Student: What surface does this nanobody cover on its target, the 4a-hydroxytetrahydrobiopterin dehydratase from Polynucleobacter?

The target sequence is: MRPLSKSNPPNSLNDFIADLPDWQVSADSKVLSREFIFPDFKSAFQFMSLCANLAEELNHHPDWSNSWNRVAVSLTTHSANALTQLDLTMAKTMDQFSKDVLAG

The starting binder is: QVQLQESGGGLVQPGGSLRLSCAASGSIFSSSIVGWYRQAPGKQREPVAISFPSGSTYYAEPVKGRFTISRDNAQNKVYLQMNSLKPEDTAVYYCWLLDLETVEASWGQGTQVTVSS

Here is the predicted structure of the unmutated complex.
Amino acid sequence: MRPLSKSNPPNSLNDFIADLPDWQVSADSKVLSREFIFPDFKSAFQFMSLCANLAEELNHHPDWSNSWNRVAVSLTTHSANALTQLDLTMAKTMDQFSKDVLAG
Amino acid sequence: QVQLQESGGGLVQPGGSLRLSCAASGSIFSSSIVGWYRQAPGKQREPVAISFPSGSTYYAEPVKGRFTISRDNAQNKVYLQMNSLKPEDTAVYYCWLLDLETVEASWGQGTQVTVSS
């Protein structure tokens, strides 16, 4: 699989984060986090299955947990000790997948 | 923007089969997530089947075991084989491509699938 981004923070981090209004950025700007809430466990697991395929594709895996209908996600690039384009790509795609699951 | 063109829709009886095809323009197909969404009347568009560049796939629960997605990176095509069709599969089916570098989606114009006696 081809890497999608460099390990260095992008120059347009603030612009890219503007597209992620539902995500929180940690005080040190190293972690993106969001909790996704679904109608039931089946929907939450469907979302996690889509995101697991994405994580394998990017070779970039979230720190996440699931409790019934909730999925808590934290994204960072450990090798860079920072956020990278991989984290931003994953966050934006997860947002799209959550909308897709909730529409069904 | 990648141009996507679907074909293969039509009218079919319950229990029948259809094969949808989608041709994509450009050079990014093989590195992109591609697949099929559908929109039934009065409903929002929903994912049906998605093919990842690595070869892994995703299927929505209502279609598992009945639909099969495949991709041909050499010809920039993605297919959806739909077997054991049910009236609830009636929808406009859209080809979809996500460029993983830009996170930009491209959509086809859609092809109608109608499952009816």

Tutor: It covers a mostly helical face formed by two stretches of the target, roughly Q46 to N59 and T89 to A103. The binder's CDR2 lies against the first, while CDR3 and some framework residues meet the second. Numbering runs sequentially along each chain, without an antibody scheme. Every structure and binding outcome here comes from computation rather than experiment. Each variant carries one swap in the binder and is compared with the incumbent, the best design so far.

Student: Tell me plainly whether S31G helps or harms binding.

Tutor: Neither, really, in the prediction. Position 31 is in CDR1, and neither serine nor glycine holds a lasting contact with the target. Binder P47 slips away from target D100, at no apparent cost. The starting design remains the incumbent.

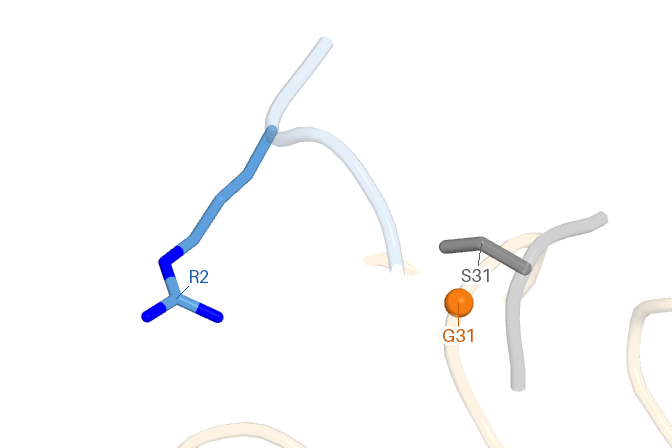
Close-up of S31G with target R2, using gray for the old side chain, orange for the new one and blue for target residues. Each close-up shows one of several predicted models, with close polar atoms joined by dashes; the text counts only contacts that most of the models share.

Student: Does E101R make this a better binder?

Tutor: No, it is predicted to be no different. The glutamate in CDR3 has no stable partner, and arginine only grazes target Q85, while binder V103 adds contact with target T93. Reversing a charge probably matters little when neither form is really engaged, and E101 stays.

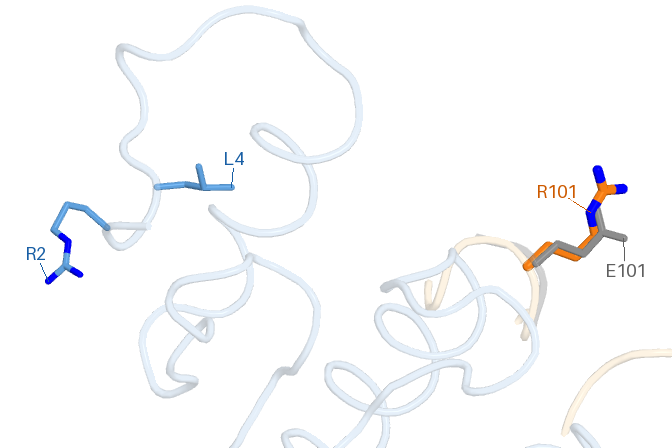
Close-up of E101R with target R2 and L4.

Student: Does the F52L variant retain, exceed or fall short of the incumbent's binding?

Tutor: It is predicted to fall short. F52, in CDR2, rests against target N53, L54 and E57, whereas leucine keeps only N53. Leucine is still hydrophobic, but it seems to lack the reach and flat face needed to span this patch of helix. F52 stays.

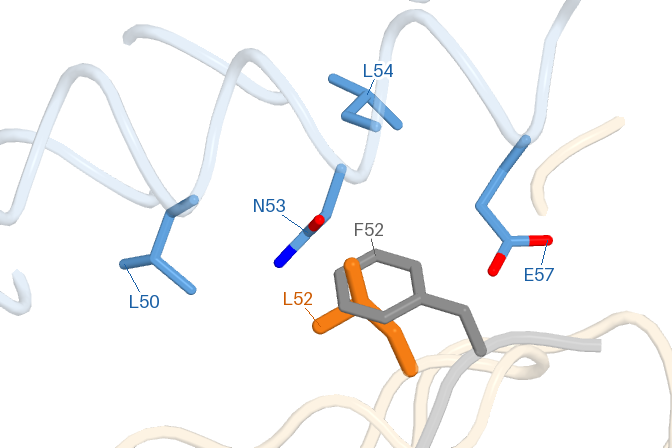
Close-up of F52L with target L50, N53, L54 and E57.

Student: What happens to binding in the V103W variant?

Tutor: It is expected to go down sharply. V103, in CDR3, nestles against target T89 and K92. With tryptophan there, the complex cannot be modelled reliably, so there are no new contacts to read. My inference is that the large ring does not fit where the compact valine sits, and the swap is dropped.

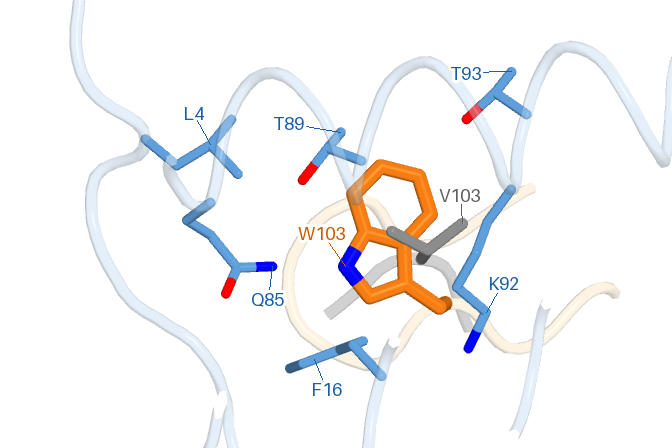
Close-up of V103W with target L4, F16, Q85, T89, K92 and T93.

Student: Might the I33T variant be expected to bind more poorly?

Tutor: Yes, poorer binding is expected, so I33 stays. This CDR1 isoleucine only brushes target L54, and threonine makes no lasting contact. So faint a touch hardly explains the loss. Perhaps isoleucine also supports neighboring binder side chains in a way the smaller, more polar threonine cannot.

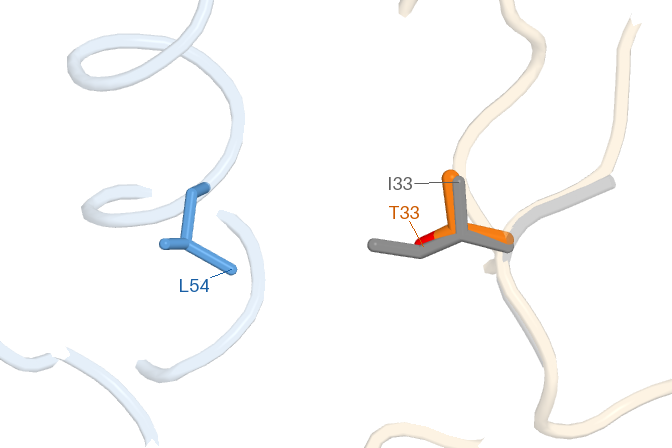
Close-up of I33T with target L54.

Student: Does F52R help or harm?

Tutor: It harms predicted binding greatly and is discarded. Phenylalanine covers target N53, L54 and E57, but the arginine variant has no trustworthy placement on the target. Although the acidic E57 is close by, a flexible, charged side chain is probably a poor cover for the hydrophobic L54.

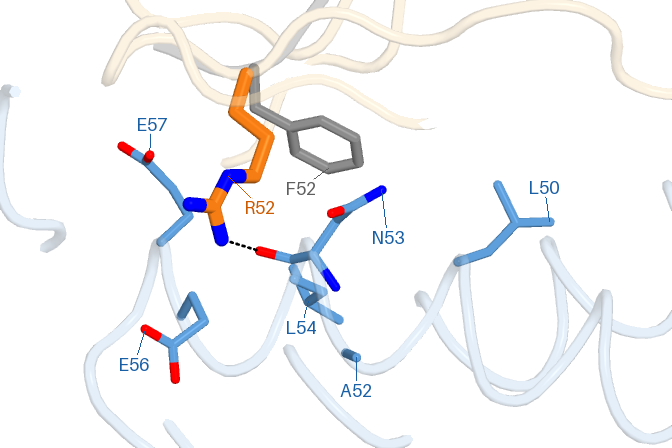
Close-up of F52R with target L50, A52, N53, L54, E56 and E57.

Student: Is the binder any better with S56T?

Tutor: No, it is modelled as much the same. The CDR2 serine just reaches target N53, and threonine, with its extra methyl group, sits more fully against it. Binder V103 also picks up target T93. These additions seem too modest to matter, and the incumbent stands.

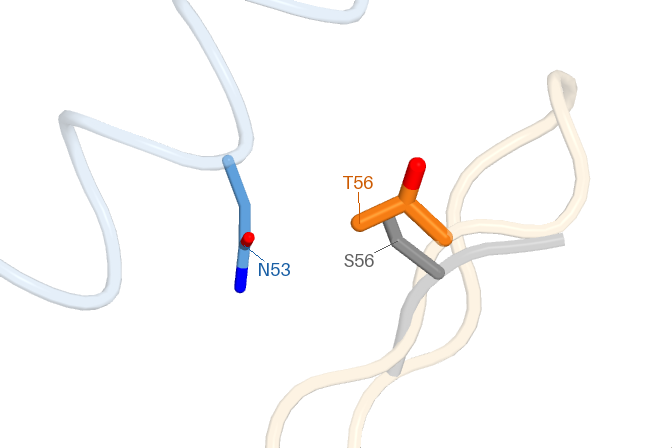
Close-up of S56T with target N53.

Student: How does L98I compare with the incumbent?

Tutor: It retains the predicted binding without improving it. In CDR3, leucine leans on target T93, while isoleucine leans on target Q96 instead. Target D100 also trades binder P47 for binder W107. This looks like an even exchange between similar hydrophobic side chains, so L98 stays.

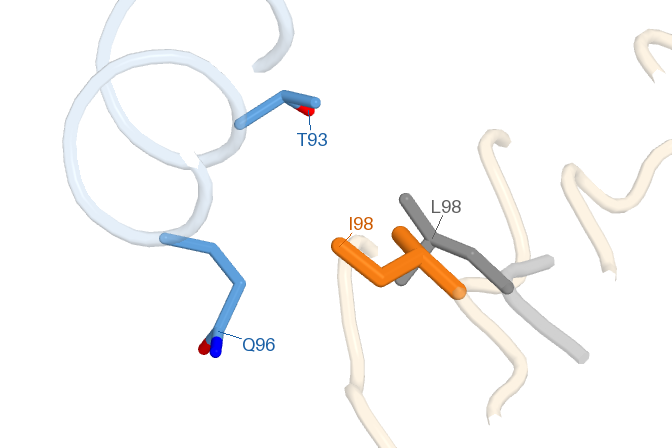
Close-up of L98I with target T93 and Q96.

Student: What happens to binding with F52W?

Tutor: The prediction is that it goes down, so F52 stays. Tryptophan keeps target N53 and E57 and reaches target L50 and F97, but lets go of L54. Leucine loses L54 too, which suggests that fitting this spot matters more than touching a wider area.

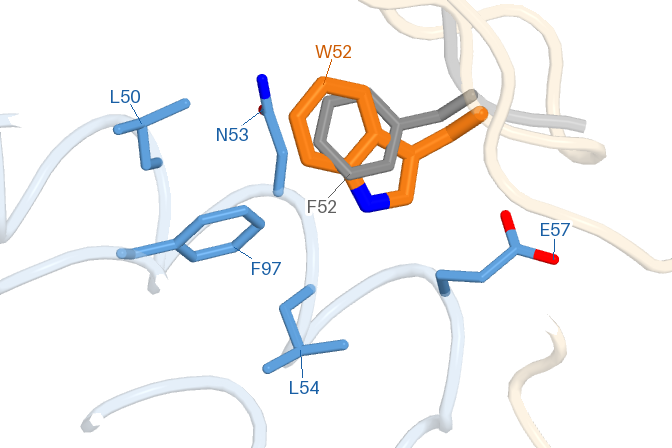
Close-up of F52W with target L50, N53, L54, E57 and F97.

Student: Might L100F be expected to bind more poorly?

Tutor: No; predicted binding is similar. The CDR3 leucine touches target L58, and phenylalanine keeps that while spreading to target L54, E57 and T89. There is evidently room for a ring, though the contacts do not explain why it brings no gain. The incumbent is unchanged.

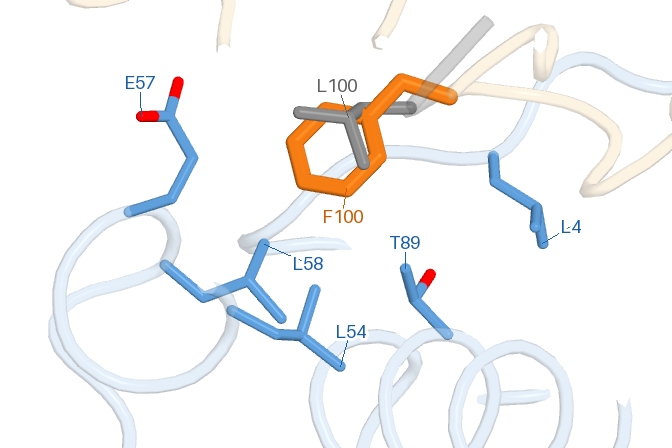
Close-up of L100F with target L4, L54, E57, L58 and T89.

Student: Tell me whether F52H helps or harms.

Tutor: It harms, and the predicted loss is large. In place of phenylalanine's fit against target N53, L54 and E57, there is no dependable model of the complex. Histidine is aromatic but smaller and more polar. Together with leucine, arginine and tryptophan, it suggests this site needs both phenylalanine's shape and its nonpolar character, so F52 is kept.

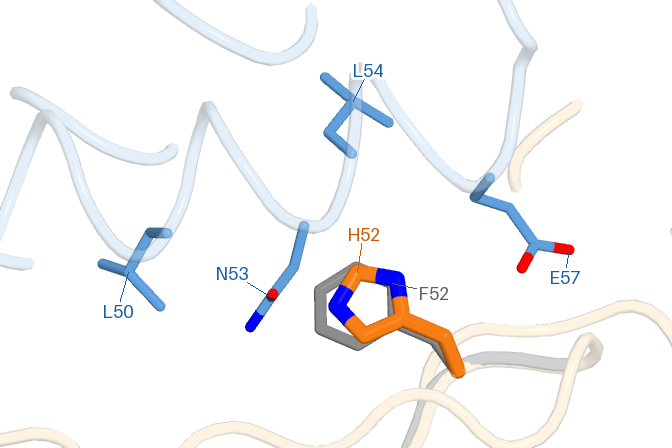
Close-up of F52H with target L50, N53, L54 and E57.

Student: Does L98F make a better binder?

Tutor: No, the computed binding is no different. Phenylalanine keeps leucine's contact with target T93 and adds target Q96, while binder F52 gains target F97. Since leucine, isoleucine and phenylalanine fare alike, this position appears tolerant of hydrophobic shape. We still carry the starting design.

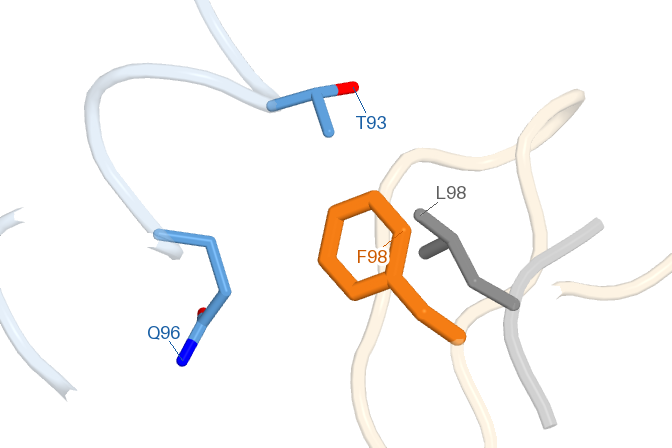
Close-up of L98F with target T93 and Q96.

Student: Does the A105R variant retain, exceed or fall short of the incumbent's binding?

Tutor: It exceeds it by a wide predicted margin and becomes the incumbent. The CDR3 alanine has no lasting contact with the target. Arginine lies along target Q96, hydrogen bonds to its side chain and backbone, and forms a salt bridge with target D100. The backbone of binder V103 also gains a hydrogen bond to Q96. Arginine's length and positive, hydrogen-donating tip suit an amide beside an acid, and probably anchor this part of CDR3.

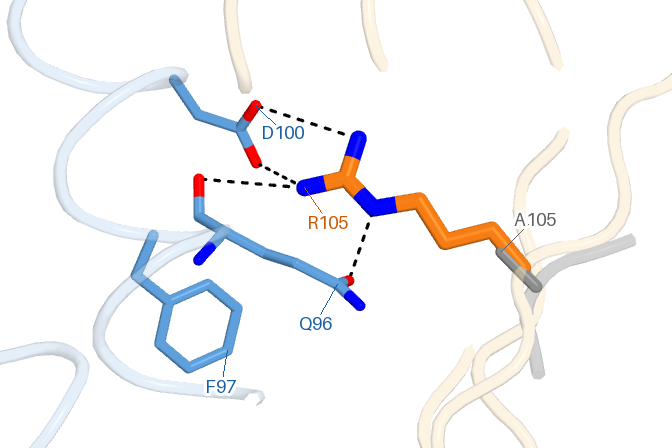
Close-up of A105R with target Q96, F97 and D100.

Student: What happens to binding in the R105P variant?

Tutor: It is expected to go down, so R105 stays. Proline merely skims target Q96, giving up arginine's hydrogen bonds and the salt bridge to target D100. The backbone bond from binder V103 to Q96 disappears too, and a new contact between binder F52 and target L54 does not compensate. Like alanine, proline is short and uncharged, which supports the idea that arginine's polar reach is what counts.

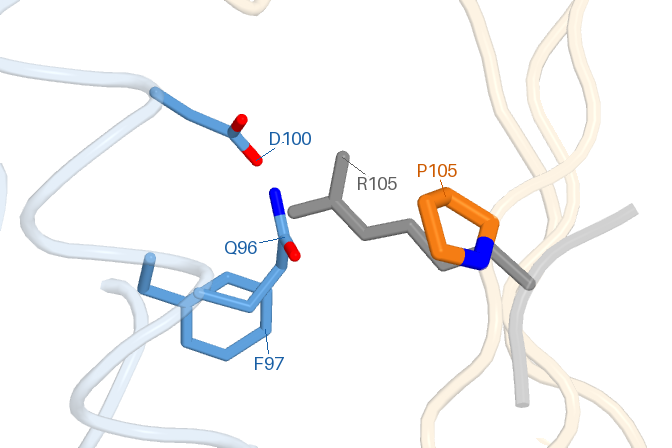
Close-up of R105P with target Q96, F97 and D100.

Student: Might the S56N variant be expected to bind more poorly?

Tutor: No; it is predicted to bind better, and it becomes the incumbent, with R105 retained. In the A105R design, S56 hydrogen bonds to target N53. Asparagine gives that up for glancing contacts with target N53, E56 and E57, while binder F52 regains target L54. The contacts do not clearly explain the gain. Since threonine changes little in the starting design, asparagine may do something particular, perhaps letting CDR2 seat F52 better.

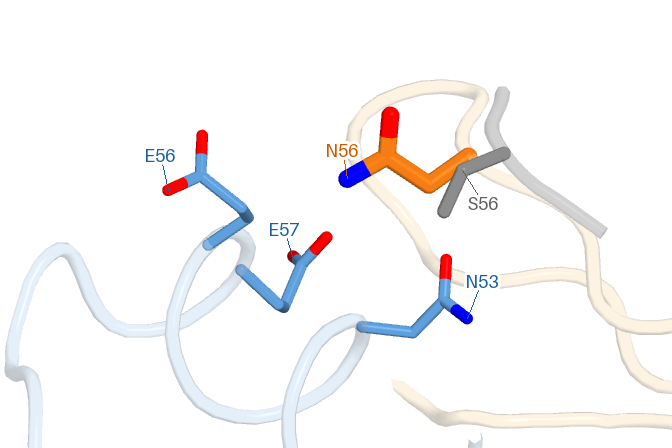
Close-up of S56N with target N53, E56 and E57.

Student: Tell me plainly whether S54R helps or harms.

Tutor: It helps, according to the prediction, and is carried forward. This CDR2 serine hydrogen bonds to target E57 through both its backbone and its side chain. Arginine keeps the backbone bond, bonds to E57's own backbone and lies against that residue. A long, positive side chain plausibly suits the acidic patch of target E56 and E57, although no salt bridge is modelled.

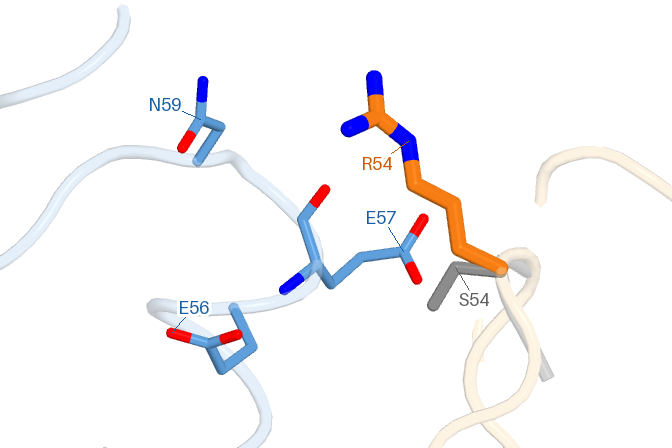
Close-up of S54R with target E56, E57 and N59.

Student: Which design is best overall?

Tutor: The one combining A105R, S56N and S54R. Its predicted binding is far better than the starting design's, and its interface is modelled with confidence.

Its sequence is: QVQLQESGGGLVQPGGSLRLSCAASGSIFSSSIVGWYRQAPGKQREPVAISFPRGNTYYAEPVKGRFTISRDNAQNKVYLQMNSLKPEDTAVYYCWLLDLETVERSWGQGTQVTVSS

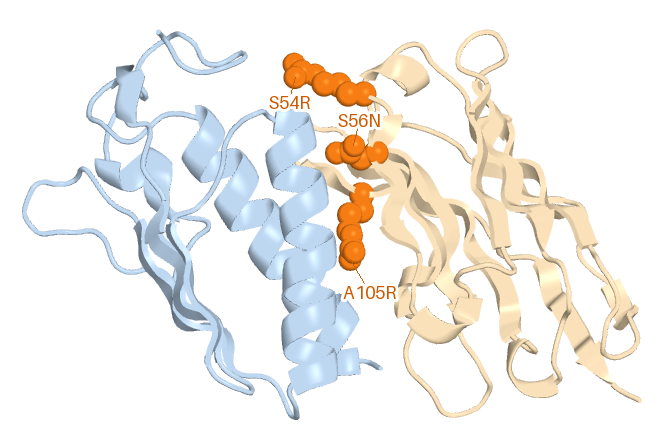
The whole final complex, with the target pale blue, the binder pale orange and the side chains that differ from the start as orange spheres.

Student: So what does this target want from a binder?

Tutor: The predictions favor well-fitted hydrophobic contacts flanked by polar anchors. On the first stretch, that means phenylalanine at binder position 52 against target N53, L54 and E57, arginine at 54 bonding to E57, and asparagine at 56. On the second, it means a compact valine at binder position 103 against target T89, K92 and T93, and arginine at 105 engaging target Q96 and D100, the source of the largest predicted gain.

Binder Y37 also hydrogen bonds to target D100, binder Y58 bonds to target Q46, and binder W96 rests on target F97, though no variant tests their importance.

In the binder, the predictions argue against leucine, tryptophan, histidine or arginine at 52, tryptophan at 103, threonine at 33 and proline at 105. The swaps at 31, 98, 100 and 101 make little difference, even where they add contact. What appears to pay is keeping the close fits intact and placing long, positive side chains where they can bond to the target's acidic residues.